Fitting a nanobody to an anti-sigma factor antagonist

How does a protein grip a surface where greasy and charged side chains lie side by side? That is the problem posed by this site on an anti-sigma factor antagonist from Amycolatopsis acidicola, where helices and a loop mix methionine, leucine and valine with arginine and glutamate. The binder is a nanobody. All structures and outcomes here are computed predictions, and none comes from an experiment.

Target sequence: MSEFDEVRSLPVRATDLLRVRREDSASVVVLHFTGDIDLSTAGFLAEQLRLAEESAAPPASLVADLEGVGFLGSAGLMVLARQQEQCERRGIPFLIVGSSRAVVRSIEMAGLETVLRVVPTIQEALAV

Starting nanobody: EVQLVESGGGLVQAGGSLRLSCVASGISIAGDILAWYRQPPGNERDWVATISSRGTNYADSVKGRFTVSRDNAKNTLYLQMNSLEPEDTATYYCWDLLKDIWGQGTLVTVSS

The two are predicted to dock like this:
């Protein structure tokens, strides 16, 4: 619904392998990632999540939308898990949107289903 | 110096038990996400078990037989392995996911 909620798209200069689009509202910061998350892009993922968390004012939540992610390797899983633990310590909900095999299977194969909160749609992430 | 050191591996008969230890030094593991992996001879590392503040999780192949735990006071991660089978033969590694530190491994050999 296009109400008076202020959603700001903050385009970030894309790398060759991973891009982000940020959307802010009063109650949530959403980062939409597109590309591959591997050793070469994990630092970019970490920095973007860190910046979004720093700008979040409680009780705001942070959402990493990985629907556009074609590969999620161990370096990316490490970043996501670290972010989850950090957000939990600050009382900031952190959710991952992902329904693709690349995202869901990678999390399962690392045994992180109980650590990471993954929902299949952005609508579900916003309803939390 | 920051390190994780596994111990407790060895030769055991099928059906037997071992308890592996992973002692951390130079860092605290309290509150971290910790995992056990294993590397069978000639194969890649496979996930075995994970422990975090939210609980534990296990690979299907070890569920019901292995138990991961930790003692924060001793800065030590454990893996209790019961009903061992020859296919459990591997080098077992501990991993502190949040700090990205691996141990050097301890060999477990299960003979029939």
């Amino acid at each position: 619904m296009s109400e008076f909620d202020e959603v700001r798209s903050l385009p970030v200069r894309a790398t060759d392998l991973l891009r982000v689009r940020r959307e802010d509202s009063a109650s949530v910061v959403v980062l939409h990632f597109t590309g591959d998350i591997d050793l070469s892009t994990a630092g970019f993922l970490a920095e973007q999540l860190r910046l979004a968390e720093e700008s979040a004012a409680p009780p705001a939540s942070l959402v990493a939308d990985l629907e556009g992610v074609g590969f999620l390797g161990s370096a990316g899983l490490m970043v996501l898990a670290r972010q989850q633990e950090q957000c939990e310590r600050r009382g900031i909900p952190f959710l991952i949107v992902g329904s693709s095999r690349a995202v869901v299977r990678s999390i399962e194969m690392a045994g992180l289903e109980t650590v990471l909160r993954v929902v299949p749609t952005i609508q579900e992430a916003l309803a939390v | 110096e920051v390190q994780l050191v596994e111990s407790g591996g060895g030769l055991v008969q099928a059906g037997g038990s071992l308890r592996l230890s992973c002692v951390a030094s130079g860092i605290s593991i309290a509150g971290d996400i910790l995992a056990w992996y294993r590397q069978p001879p000639g194969n890649e590392r496979d996930w075995v078990a994970t422990i975090s503040s939210r609980g534990t999780n296990y690979a299907d192949s070890v569920k019901g037989r292995f138990t991961v735990s930790r003692d924060n006071a001793k800065n030590t991660l454990y893996l209790q392995m019961n009903s061992l089978e020859p296919e459990d033969t591997a080098t077992y590694y501990c991993w502190d996911l949040l700090k990205d530190i691996w141990g050097q491994g301890t060999l477990v050999t299960v003979s029939s």

Residues are numbered sequentially along each chain, without an antibody numbering scheme. Every mutation is in the nanobody, and each candidate is built on and compared with the best design so far.

Q: The binder's Asp100, in CDR3, rests against the target's Met78. With D100S, is predicted binding tightened or loosened?

A: Loosened, by the look of it. The candidate has no reliable docked position. Serine may be too short to cover the methionine.

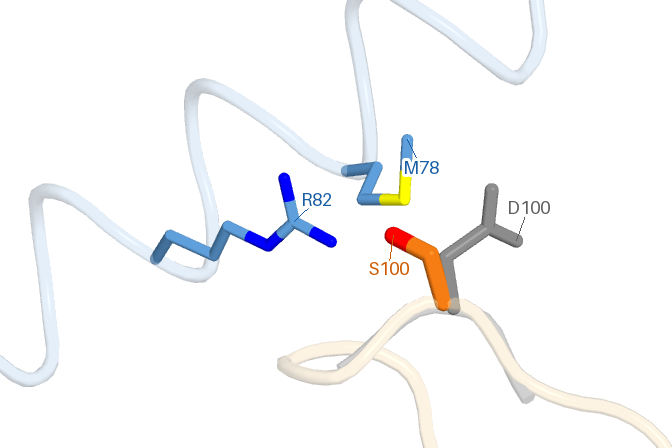
D100S overlaid on the earlier pose near Met78 and Arg82, with the old side chain gray, the new one orange and target residues blue. Each close-up shows one of several predicted models, with close polar atoms joined by dashes; the discussion ignores those that don't recur across predictions.

Q: Ser52, in CDR2, only grazes the target's Val115. Is S52R likely to harm binding?

A: Yes, it is predicted to be harmful, and the complex becomes uncertain. A long, charged arginine probably fits poorly beside the valine.

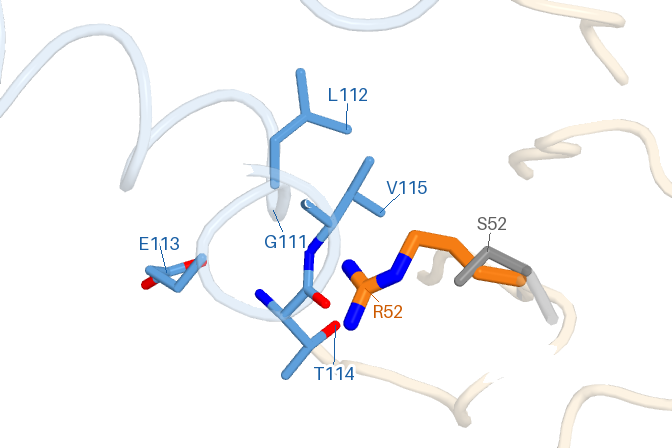
S52R overlaid on the earlier pose beside target residues Gly111 through Val115.

Q: Ile33, in CDR1, leans on the target's Val115. Leu98, in CDR3, lies against the target's Arg82 and Glu85, and its backbone hydrogen-bonds to that arginine. Does I33M/L98W push predicted affinity up or down?

A: Down, with no dependable binding arrangement. Tryptophan may crowd the helix, or methionine may fit the valine less well, but the two cannot be separated here.

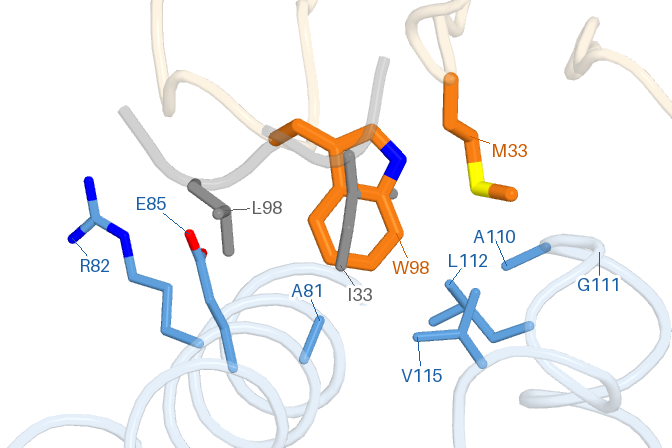
I33M/L98W with target residues including Arg82, Glu85 and Val115.

Q: Ser53, in CDR2, has no lasting target contact, while Leu98 meets the target's Arg82 and Glu85. Is computed binding increased, decreased or unchanged by S53G/L98M?

A: About unchanged, so the starting design stays. Gly53 makes no steady contact either, and Met98 keeps the backbone hydrogen bond and both neighbours. Methionine seems able to stand in for leucine along the hydrocarbon stems of these charged residues.

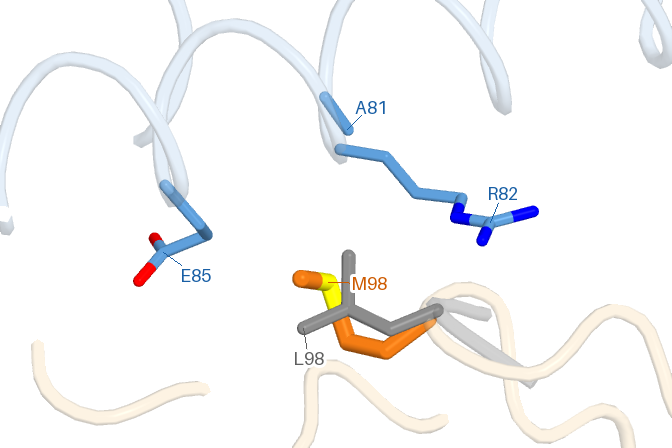
L98M beside the target's Ala81, Arg82 and Glu85.

Q: Thr50, in CDR2, brushes the target's Ala110 and Gly111. What is the net effect of T50D on modelled binding?

A: A net loss, and the docking is unresolved. Aspartate probably pays to shed its water at a spot with no positive charge to compensate.

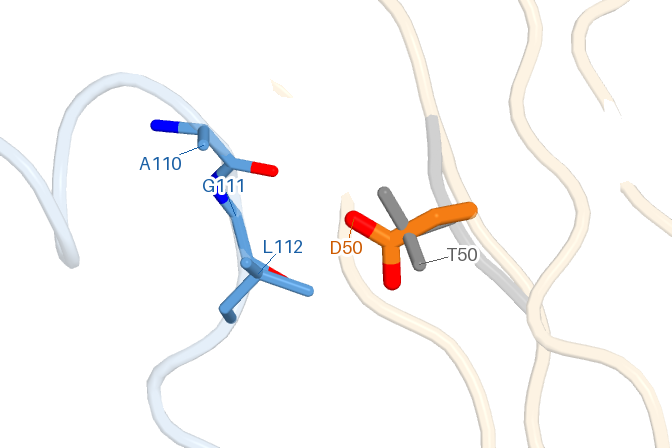
T50D overlaid on the earlier pose near the target's Ala110, Gly111 and Leu112.

Q: Ser52 skims the target's Val115, and Leu98 lies along its Arg82 and Glu85. The claim is that S52N/L98K is a better predicted binder. Agree or disagree?

A: Disagree; it is expected to bind worse, with no clear placement. Lysine could pair with Glu85 but could also be repelled by Arg82, and the larger residue at 52 may share the blame.

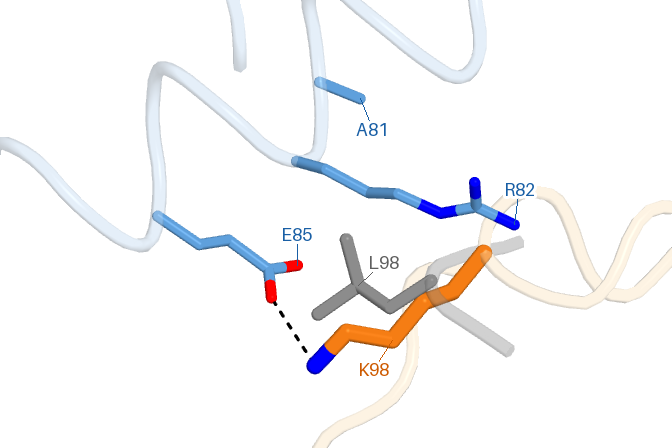
L98K beside the target's Ala81, Arg82 and Glu85.

Q: With L98D alone, replacing the leucine that meets the target's Arg82 and Glu85, is predicted binding tightened or loosened?

A: Loosened, it appears. No trustworthy complex emerges, despite the prospect of a salt bridge to the arginine. Aspartate gives up nonpolar surface and brings a negative charge near the glutamate, and either could explain the loss.

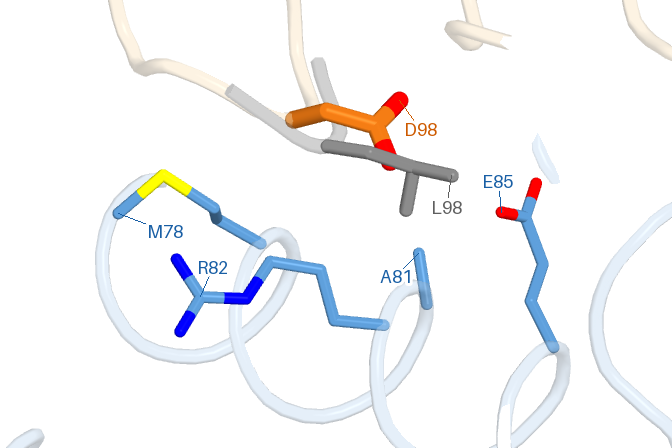
L98D among the target's Met78, Ala81, Arg82 and Glu85.

Q: Ile33 sits against the target's Val115. Is I33L likely to harm binding?

A: Yes, harm is predicted, and the nanobody's position becomes doubtful. Leucine has the same atoms but branches farther from the backbone, so shape seems to matter here as well as greasiness.

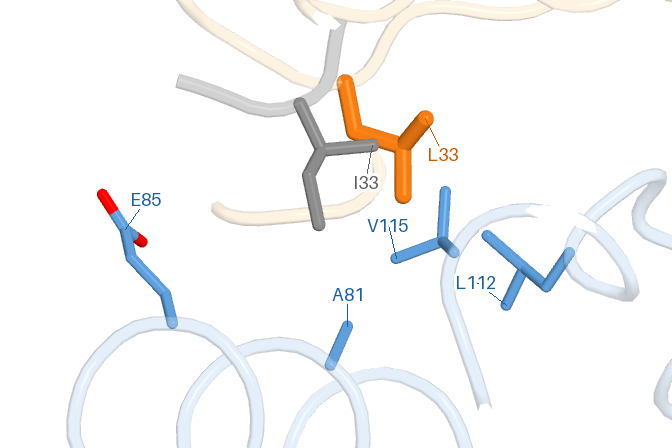
I33L near the target's Ala81, Glu85, Leu112 and Val115.

Q: Asn57, in CDR2, hydrogen-bonds to the target's Glu113. Leu97, in CDR3, nestles among the target's Met78, Ala81 and Leu112. Does N57Y/L97I move predicted affinity up or down?

A: Down. The model offers no convincing arrangement. The tyrosine ring may be too bulky beside the target's loop, although this candidate alone cannot tell which mutation is responsible.

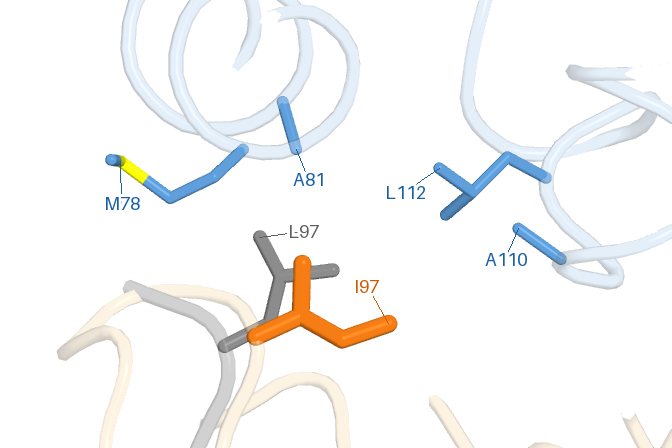
L97I among the target's Met78, Ala81, Ala110 and Leu112.

Q: Arg54, in CDR2, rests on the target's Thr114 and hydrogen-bonds to its backbone, while Leu97 meets the target's Met78, Ala81 and Leu112. Does R54K/L97I leave computed binding increased, decreased or unchanged?

A: Increased, and both mutations are carried forward. Lys54 and Ile97 touch the same neighbours only lightly, so the contacts do not explain the gain, and neither mutation can claim it alone. Since Ile97 is tolerated here, Tyr57 becomes the likelier culprit in the previous candidate.

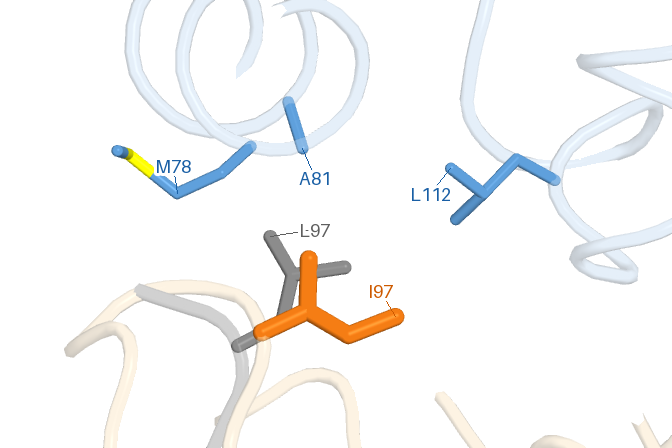
L97I beside the target's Met78, Ala81 and Leu112.

Q: Asp100 still lies against the target's Met78. What is the net effect of D100N on predicted binding?

A: A net gain, and it joins R54K/L97I in the best design so far. Asn100 keeps the methionine contact. Asparagine plausibly preserves the reach that serine lacks while removing a charge from beside a nonpolar side chain.

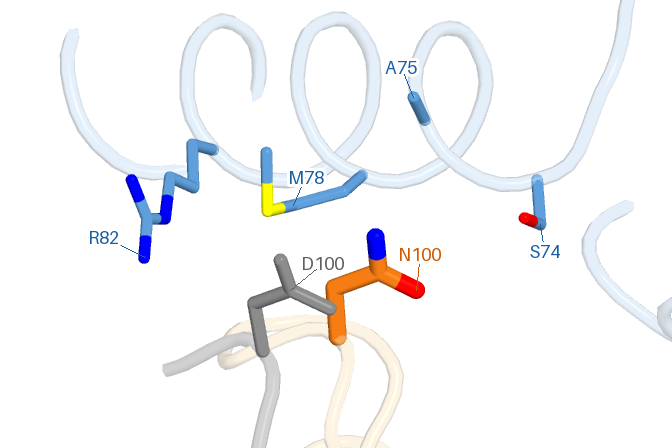
D100N near the target's Ser74, Ala75, Met78 and Arg82.

Q: Leu98 now contacts the target's Ala81 as well as Arg82 and Glu85. The claim is that L98V improves modelled binding. Agree or disagree?

A: Disagree; it is predicted to bind far worse. Val98 retains the backbone hydrogen bond and the Glu85 contact, but no longer lies against Ala81 or Arg82. Valine is probably too short, and the hydrogen bond does not seem enough by itself.

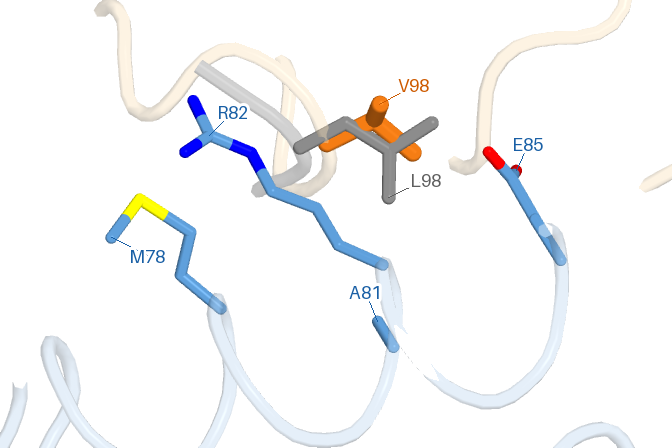
L98V among the target's Met78, Ala81, Arg82 and Glu85.

Q: In the best design so far, Thr50 hydrogen-bonds to the backbone of the target's Ala110 and sits against Gly111. With T50R, is predicted binding tightened or loosened?

A: Loosened greatly, with no credible docking. Both charges have now fared badly here, which suggests that this close approach to the target's backbone suits a small, neutral side chain.

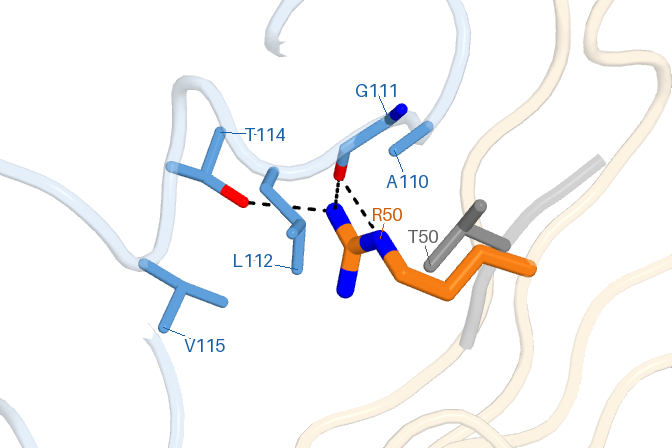
T50R overlaid at the interface near target residues including Ala110, Gly111 and Leu112.

Q: Leu98 covers the target's Ala81, Arg82 and Glu85, and Asn100 touches its Met78. Is L98F/N100D likely to harm binding?

A: Yes, severe harm is predicted, and the binding geometry is uncertain. Restoring Asp100 undoes an earlier gain, and a rigid ring at 98 may fit the helix poorly. The ring's share of the loss is unknown.

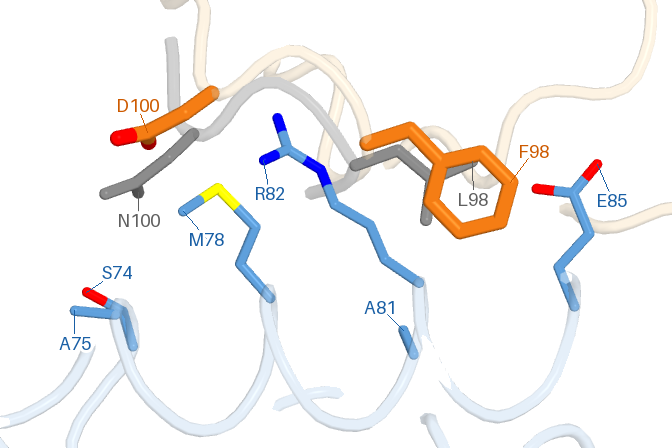
L98F/N100D with target residues including Met78, Ala81, Arg82 and Glu85.

Q: Lys54 forms a salt bridge with the target's Glu88 in the best design so far. Does K54E send predicted affinity up or down?

A: Sharply down. The candidate finds no well-defined place on the target. Reversing the charge probably turns an attraction to Glu88 into a repulsion.

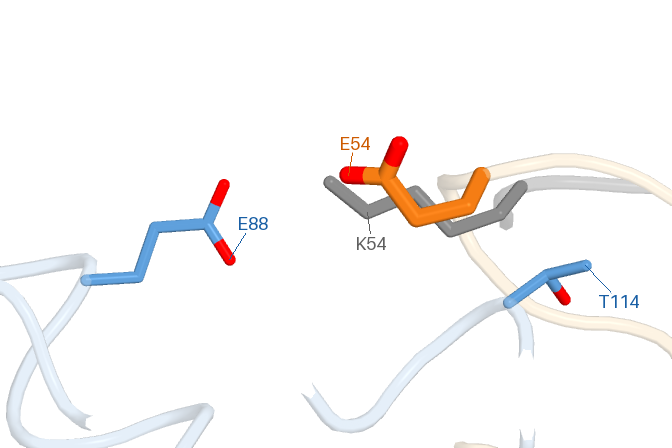
K54E near the target's Glu88 and Thr114.

Q: Asn57 hydrogen-bonds to the target's Glu113. Is computed binding increased, decreased or unchanged by N57I?

A: Increased, and the mutation is kept. Ile57 gives up the hydrogen bond but lies against the target's Glu113 and Thr114, and the binder's Lys54 also settles against Thr114. A compact nonpolar side chain may cover this loop better than either asparagine or the much larger tyrosine.

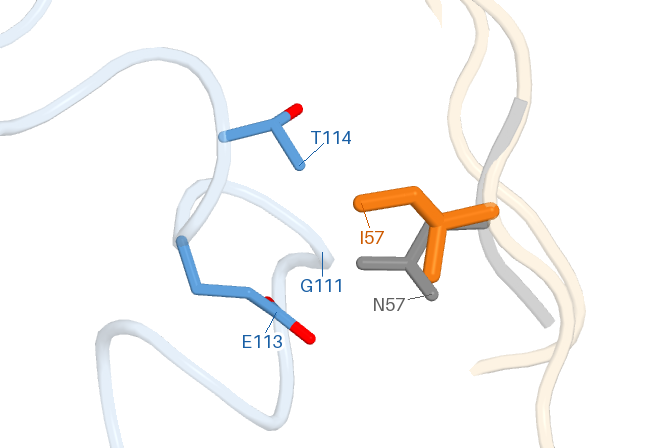
N57I beside the target's Gly111, Glu113 and Thr114.

The best design overall is R54K/N57I/L97I/D100N. It is predicted to bind far better than the starting nanobody, and its interface is modelled with confidence.

Final sequence: EVQLVESGGGLVQAGGSLRLSCVASGISIAGDILAWYRQPPGNERDWVATISSKGTIYADSVKGRFTVSRDNAKNTLYLQMNSLEPEDTATYYCWDILKNIWGQGTLVTVSS

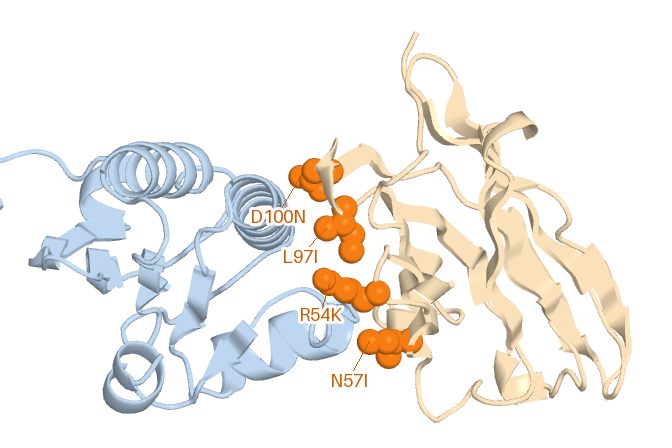
The whole final complex, with the target pale blue, the binder pale orange and side chains that differ from the start as orange spheres.

So what does this target want from a binder? Along its helices, the predictions favor a nonpolar side chain of leucine's reach at binder position 98, covering the target's Ala81, Arg82 and Glu85 while the backbone hydrogen-bonds to Arg82. Methionine appears acceptable there too. They also favor neutral Asn100 against the target's Met78 and a positive residue at 54 facing its Glu88.

Along the target's loop, they favor the binder's Ile33 against Leu112 and Val115, Ile57 against Glu113 and Thr114, and Thr50 hydrogen-bonded to the backbone of nearby Ala110. The binder's Ile97 meets Leu112, though its benefit is never separated from that of Lys54. Three unvaried binder residues complete the interface: Tyr37 hydrogen-bonds to the backbone of the target's Met109, Trp47 covers Met109 through Gly111, and Trp95 touches Ser74.

The predictions argue against aspartate or arginine at 50, arginine at 52, glutamate at 54, leucine at 33, serine at 100, and valine or aspartate at 98. Aromatic rings at 57 and 98 look unpromising, though they appear only alongside other mutations.